Shaping a minibinder for a nucleotidyltransferase domain

The surface covered by the binder had two parts: a helical face with hydrophobic side chains among lysines and glutamates, and a neighbouring strand with backbone groups available for hydrogen bonding. It belonged to a polymerase beta nucleotidyltransferase domain-containing protein from Ferroplasmaceae.

Target sequence: MSSTINYIKKLDKQNKIKFIVNYGSYANGTFHNGSDIDLCIYYDGNQDERNKFRLNVLSEINDIFDVHIFQDLPLYIRFSVLKGKILYYKDKDIYDIFRKTIEEFEDYKRGYYDYINLEKIQ

Starting binder, 70 residues: MLSEKDREKFREAAREFVKKHGNVSGYNAYRFVLLFLFKDADPETPEEFNEYKEELEELFEEVREEVLSQ

The predicted pose of the binder on its target:
């Protein structure tokens, strides 16, 4: 794990990674043979730069790893990433990113409950 | 490892939180843990972050079961 993270950081020539998290079955202890090890990277670039970096990382590391970009994931997946094991973070910006994701997820859940309640009234 | 001071501070805050809001689980419990982690524990490394998070999650569950069993 740590050697792979160090190699990914070397691929990040412009130092745009804000964090790397291991999530999913490996992080929660349900890992089994045939499962991928899921890595989520927050990469501070536009959509094209994020996709190019993701594909470059996938081409350079062991195929047991699957790689996703945090900014491109659906909200419910981004929230599950927050529950994962943090392998690297650059600075305290991770705190703001995690906090904003939690707040966004809370608003999503409230909106869903409000919608359900409106249907009951009608 | 979290200091005993931080552990006691967390326990007291968590007890009050659970008493006020009832059976707290899921994302609300996790949100409580993360906010304490960022505000009070303030880990310096990813290893500290992961270690403190696991310790706080365990403490929260202990507190929740203690409060709800009364």
């Amino acid at each position: 794990m740590s050697s792979t993270i160090n190699y990914i950081k070397k691929l990040d020539k412009q130092n745009k990674i804000k964090f790397i998290v291991n999530y999913g079955s490996y992080a929660n202890g349900t890992f089994h043979n045939g499962s991928d090890i899921d890595l989520c990277i927050y990469y501070d670039g536009n959509q094209d730069e994020r996709n190019k970096f993701r594909l470059n990382v996938l081409s350079e590391i062991n195929d047991i790893f699957d790689v996703h970009i945090f900014q491109d994931l659906p909200l419910y997946i981004r929230f599950s990433v927050l529950k994962g094991k943090i392998l690297y973070y650059k600075d305290k910006d991770i705190y703001d990113i995690f906090r904003k994701t939690i707040e966004e997820f809370e608003d999503y859940k409230r909106g869903y409950y409000d919608y359900i309640n409106l249907e009951k009234i009608q | 490892m979290l200091s005993e001071k931080d552990r006691e501070k967390f326990r007291e805050a968590a007890r009050e939180f659970v008493k006020k809001h009832g059976n707290v689980s899921g994302y609300n419990a996790y949100r409580f843990v993360l906010l304490f982690l960022f505000k009070d524990a303030d880990p310096e490394t990813p290893e500290e972050f992961n270690e403190y998070k696991e310790e706080l999650e365990e403490l929260f569950e202990e507190v929740r079961e203690e409060v709800l069993s009364q």

The binder's second helix lay across the helical face, reaching target residues such as F79, Y95 and F98. The following loop and third helix met the strand, from K85 to Y89. Nothing was measured in the laboratory: all structures and effects on binding were computed. Each step made one swap in the incumbent, the best design up to that point, and only improvements were carried forward.

1. The first swap was L to V at position 34, in the binder's second helix, where leucine only grazed target I102. The predicted verdict on the variant was inconsequential, and the starting design remained the incumbent. The variant could not be placed on the target with confidence, so its contacts offered no explanation.

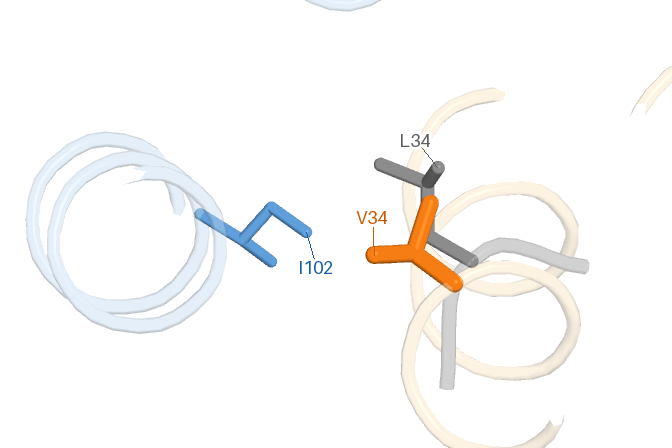
L to V at position 34 beside target I102, with the old side chain gray, the new one orange and the target's residues blue. Dashes in these pictures mark polar contacts in a single prediction; the text counts only contacts that most of the models share.

2. D to S at position 42 changed a loop residue that formed a salt bridge with target K92. The modelled interface was likely equal to the incumbent's, and aspartate stayed. Serine made no lasting contact, and binder N50 lost its packing against target I86. The salt bridge therefore seemed dispensable, at least with a small polar replacement.

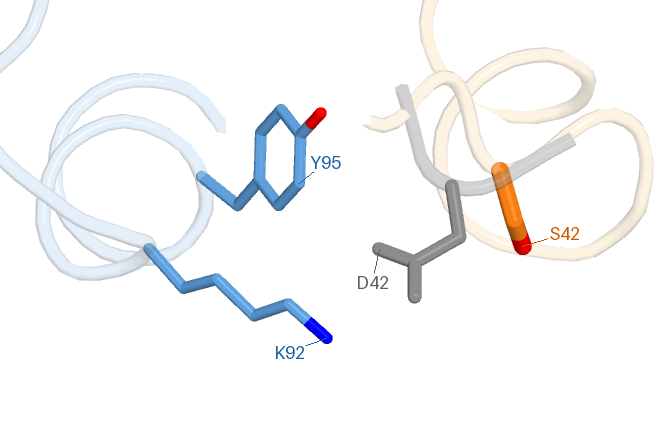
D to S at position 42, with target K92 and Y95.

3. N to M at position 50 altered the third helix, where asparagine lay against target K85 and I86 and hydrogen-bonded to the I86 backbone. When it came to this swap, predicted binding got worse. No reliable pose emerged. Methionine has no side-chain amide, so losing the hydrogen bond to the strand was a plausible cause.

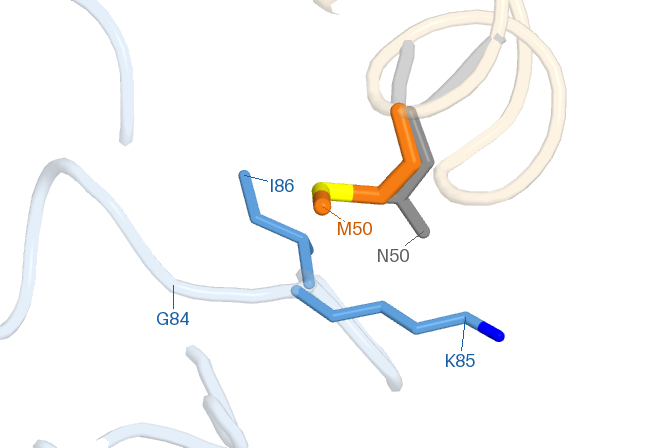
N to M at position 50, laid onto the earlier design's pose, with target G84, K85 and I86.

4. P to M at position 46 replaced a third-helix proline that rested on target L87 and Y89. The computed verdict was detrimental, and proline stayed. The variant's placement was uncertain, but a long, flexible side chain may have fitted poorly where a compact ring had met the strand.

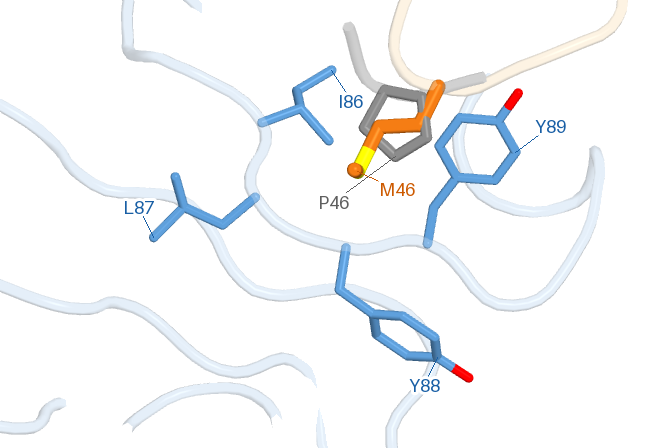
P to M at position 46, with target I86, L87, Y88 and Y89.

5. N to E at position 28 changed a second-helix residue with no consistent target contact. The predicted interface was likely better than the incumbent's, and this variant took its place. Glutamate had no stable partner either, so direct contacts did not explain the gain. It generally favors a helix more than asparagine does, which may have helped.

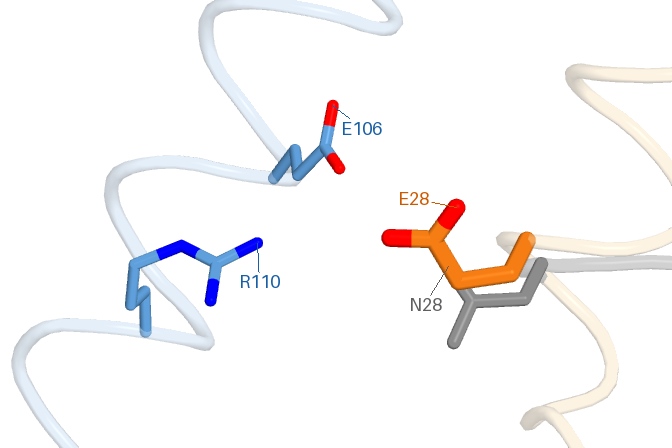
N to E at position 28, with target E106 and R110.

6. N to W at position 50 replaced the asparagine that touched target K85 and I86 and bonded to the latter's backbone. Here, predicted binding got far worse, and no dependable pose was found. Like methionine, tryptophan is larger and more hydrophobic than asparagine. Together, the two results suggested that this site needed a short polar group matched to the strand's backbone.

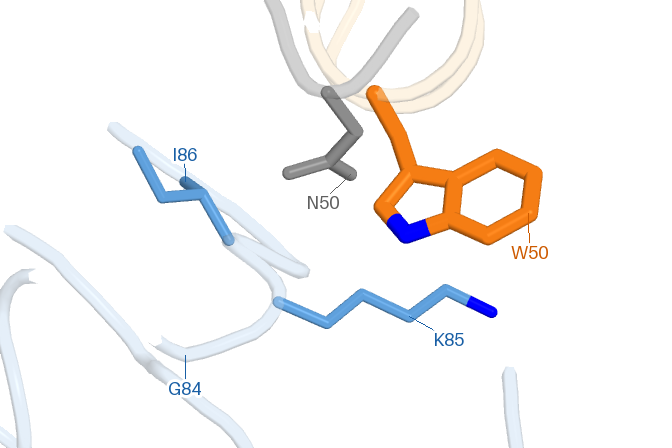
N to W at position 50, with target G84, K85 and I86.

7. Y to S at position 27 removed a second-helix ring that, in the incumbent, lay against target F79, E106 and K109. The modelled verdict was beneficial, and S27 was carried forward with E28. Serine nestled against target F79 and F105 and hydrogen-bonded to K109. Binder Y30 traded its contact with target K83 for one with I102, while binder F38 lost touch with target F98. The smaller residue may have let the helix settle differently while adding a polar link.

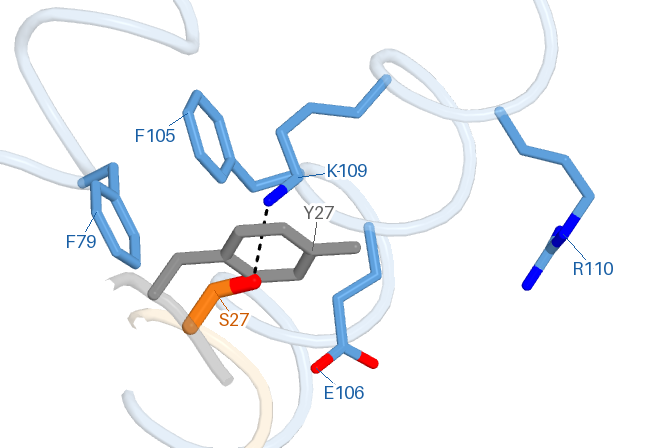
Y to S at position 27, with target F79, F105, E106, K109 and R110.

8. Y to R at position 30 replaced a second-helix tyrosine that pressed against target L82 and I102 and hydrogen-bonded to the L82 backbone. The computed interface was likely far worse than the incumbent's. The variant had no trustworthy pose. Arginine probably suited this site poorly because it exchanged an aromatic ring for a positive charge among hydrophobic residues and near target K83.

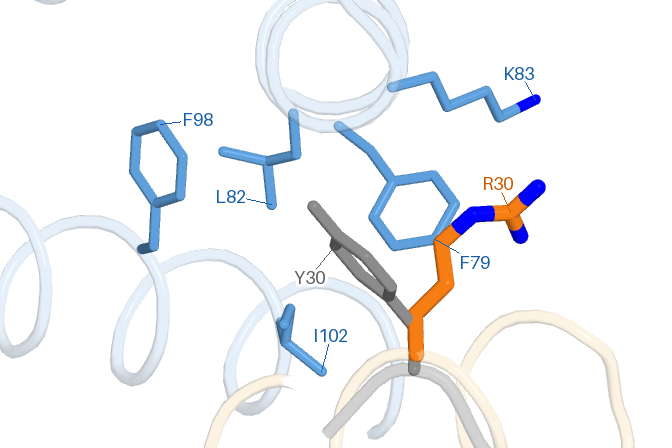
Y to R at position 30, with target F79, L82, K83, F98 and I102.

9. R to H at position 31 changed a second-helix arginine that by then leaned on target I102 and formed a salt bridge with E103. With this swap, predicted binding stayed about where it was, and arginine was retained. Histidine kept the I102 contact without the bridge, and binder Y30 regained contact with target K83. Either the bridge contributed little or the added packing offset its loss.

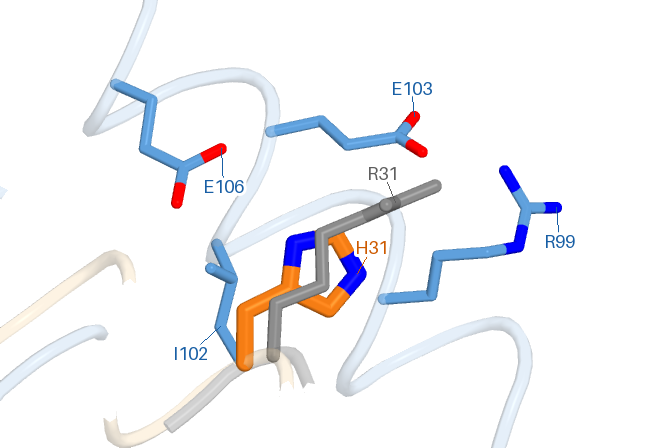
R to H at position 31, with target R99, I102, E103 and E106.

10. P to A at position 46 replaced the proline, which now touched target I86, L87 and Y89. The predicted verdict was inconsequential, so the incumbent stood. Alanine reached only I86, and binder S27 gained a hydrogen bond to target E106. Set beside the methionine result, this suggested that compactness mattered more here than the proline ring itself.

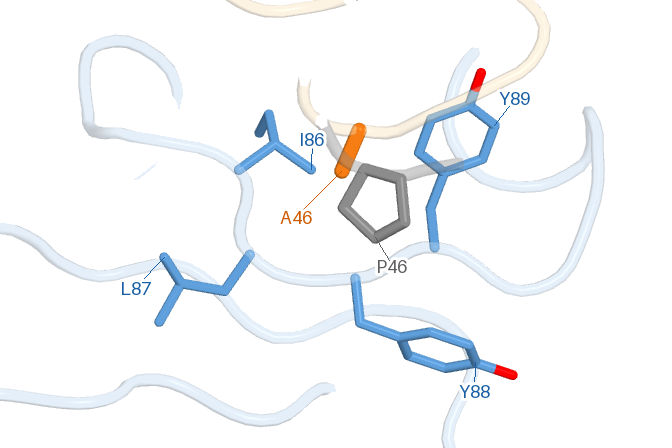
P to A at position 46, with target I86, L87, Y88 and Y89.

11. R to M at position 31 exchanged the arginine that contacted target I102 and paired with E103. The modelled interface was likely worse than the incumbent's. Methionine still touched I102, and binder S27 gained a hydrogen bond to target E106. Histidine had also given up the salt bridge, at no evident cost, so that loss alone was an incomplete explanation. A polar side chain may have been preferable beside the target's glutamates.

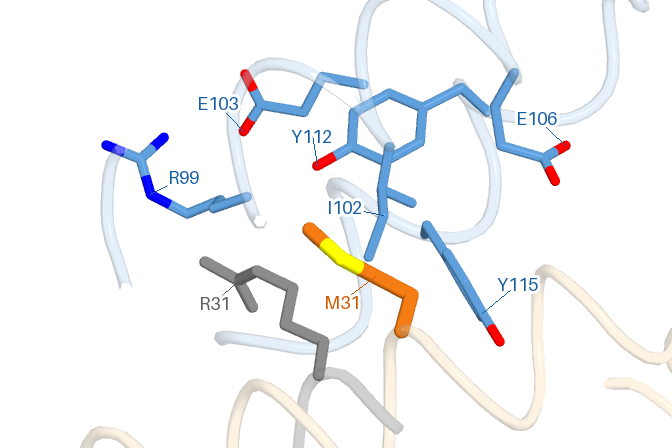
R to M at position 31, with target residues including R99, I102, E103 and E106.

12. L to Y at position 37 changed a second-helix leucine that had no regular contact with the target. When it came to this swap, expected binding got worse. Tyrosine found no lasting partner either, although binder F38 picked up a contact with target R99. The contacts left the loss unexplained; the larger ring may have disturbed the binder's own packing.

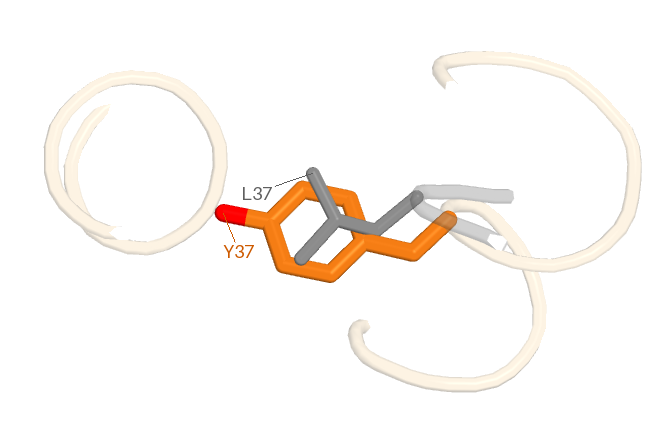
L to Y at position 37, with no target residue near enough to be drawn.

13. T to M at position 45 altered the loop just before the third helix, where threonine brushed target Y89. The computed verdict was detrimental. Methionine touched Y89 just as lightly, so the interface gave no clear reason. Threonine often caps the start of a helix, and methionine may have removed such support.

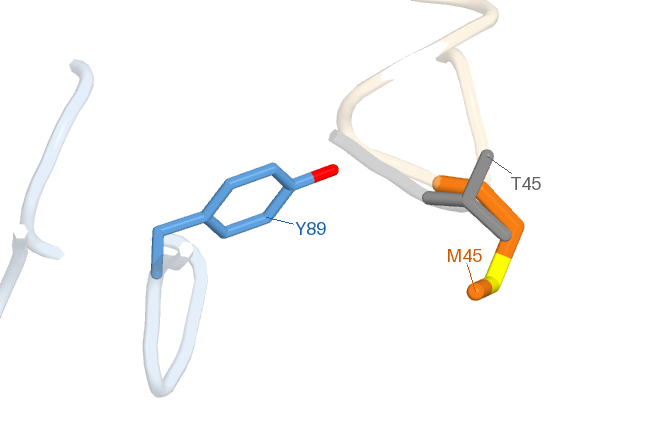
T to M at position 45, with target Y89.

14. G to E at position 26 added a side chain in the second helix, where glycine had made no persistent target contact. The predicted interface was likely far better than the incumbent's, and E26 joined S27 and E28. Glutamate lay against target K83 and formed a salt bridge with it, and binder Y30 recovered its own contact with that lysine. The gain probably reflected this new charge pair, perhaps helped by a steadier helix once the flexible glycine was gone.

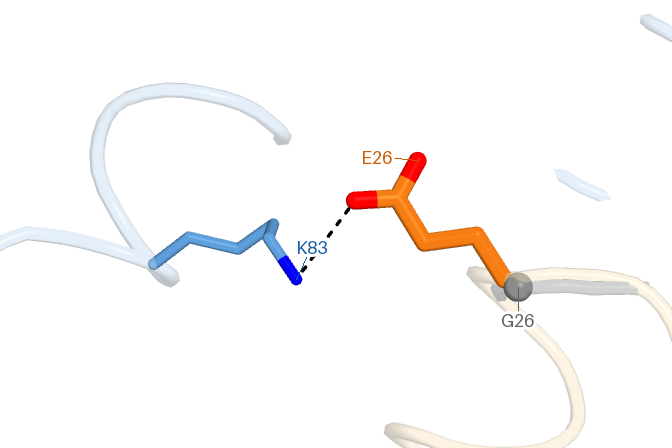
G to E at position 26, with target K83.

15. D to I at position 42 replaced the loop aspartate that rested on target K92 and formed a salt bridge with it. This time, modelled binding got far worse. Isoleucine held no stable contact, though binder S27 gained a hydrogen bond to target E106. Serine had lost the same bridge harmlessly in an earlier incumbent, which suggested that a branched hydrophobic residue was itself ill suited to this loop.

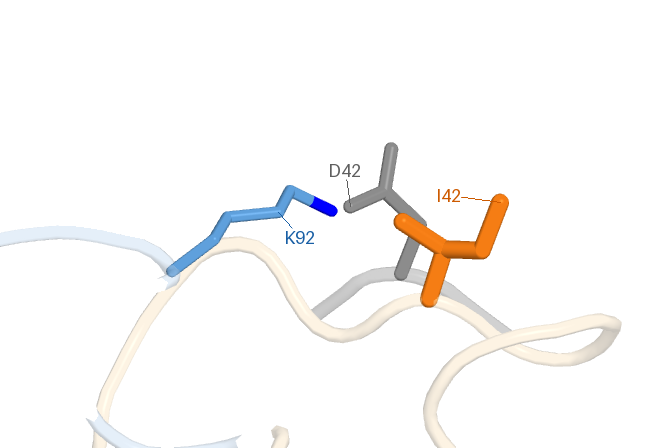
D to I at position 42, with target K92.

16. Y to W at position 30 exchanged the tyrosine that touched target L82, K83 and I102 and bonded to the L82 backbone. The predicted verdict was strongly detrimental. Tryptophan lay against target F79 and I102, losing the hydrogen bond and the contacts with L82 and K83. Taken with arginine, this implied that the site depended on tyrosine's particular combination of ring size and hydroxyl position.

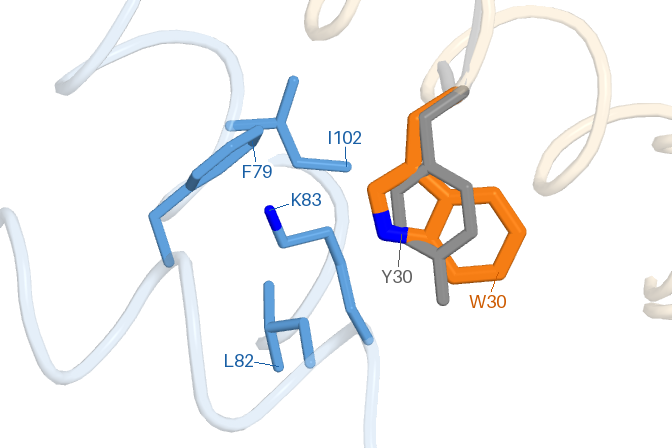
Y to W at position 30, with target F79, L82, K83 and I102.

17. L to V at position 34 repeated the first swap in an incumbent carrying E26, S27 and E28, where leucine rested on target F98. The computed interface was likely better than the incumbent's, and valine was kept. It contacted target Y95, F98 and I102. Binder L35 also gained contact with Y95, and binder F38 and F49 with F98. The shorter side chain may have let the hydrophobic surfaces close together. Since the same swap had been neutral in step 1, its benefit apparently depended on one or more of the intervening changes.

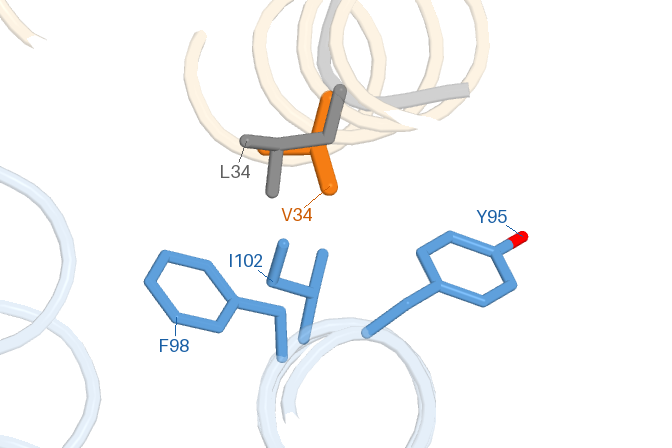
L to V at position 34, with target Y95, F98 and I102.

The best design overall came from step 17 and carried four swaps: G to E at position 26, Y to S at position 27, N to E at position 28 and L to V at position 34. It was predicted to bind far better than the starting design, and its interface was modelled with confidence.

Final binder: MLSEKDREKFREAAREFVKKHGNVSESEAYRFVVLFLFKDADPETPEEFNEYKEELEELFEEVREEVLSQ

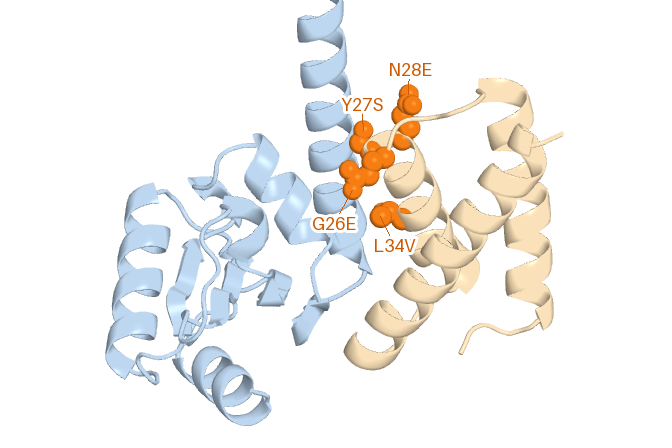
The whole final complex, with the target pale blue, the binder pale orange and the side chains that differ from the start as orange spheres.

On the target's helical face, the predictions favored a binder with glutamate at 26 to pair with target K83, a small polar serine at 27 to reach target K109, and tyrosine at 30 to bond to the target's L82 backbone. Glutamate was also preferred at 28, and it contacted target E106 in the final complex. With those in place, valine at 34 suited the hydrophobic patch of target Y95, F98 and I102, alongside binder L35, F38 and F49. Position 31 accepted either arginine or histidine.

Around the strand, the predictions favored a small polar residue at binder position 42, threonine at 45, a compact proline or alanine at 46, and asparagine at 50 to meet the target's backbone. They argued against larger hydrophobic replacements at all four sites, as well as arginine or tryptophan at 30, methionine at 31 and tyrosine at 37.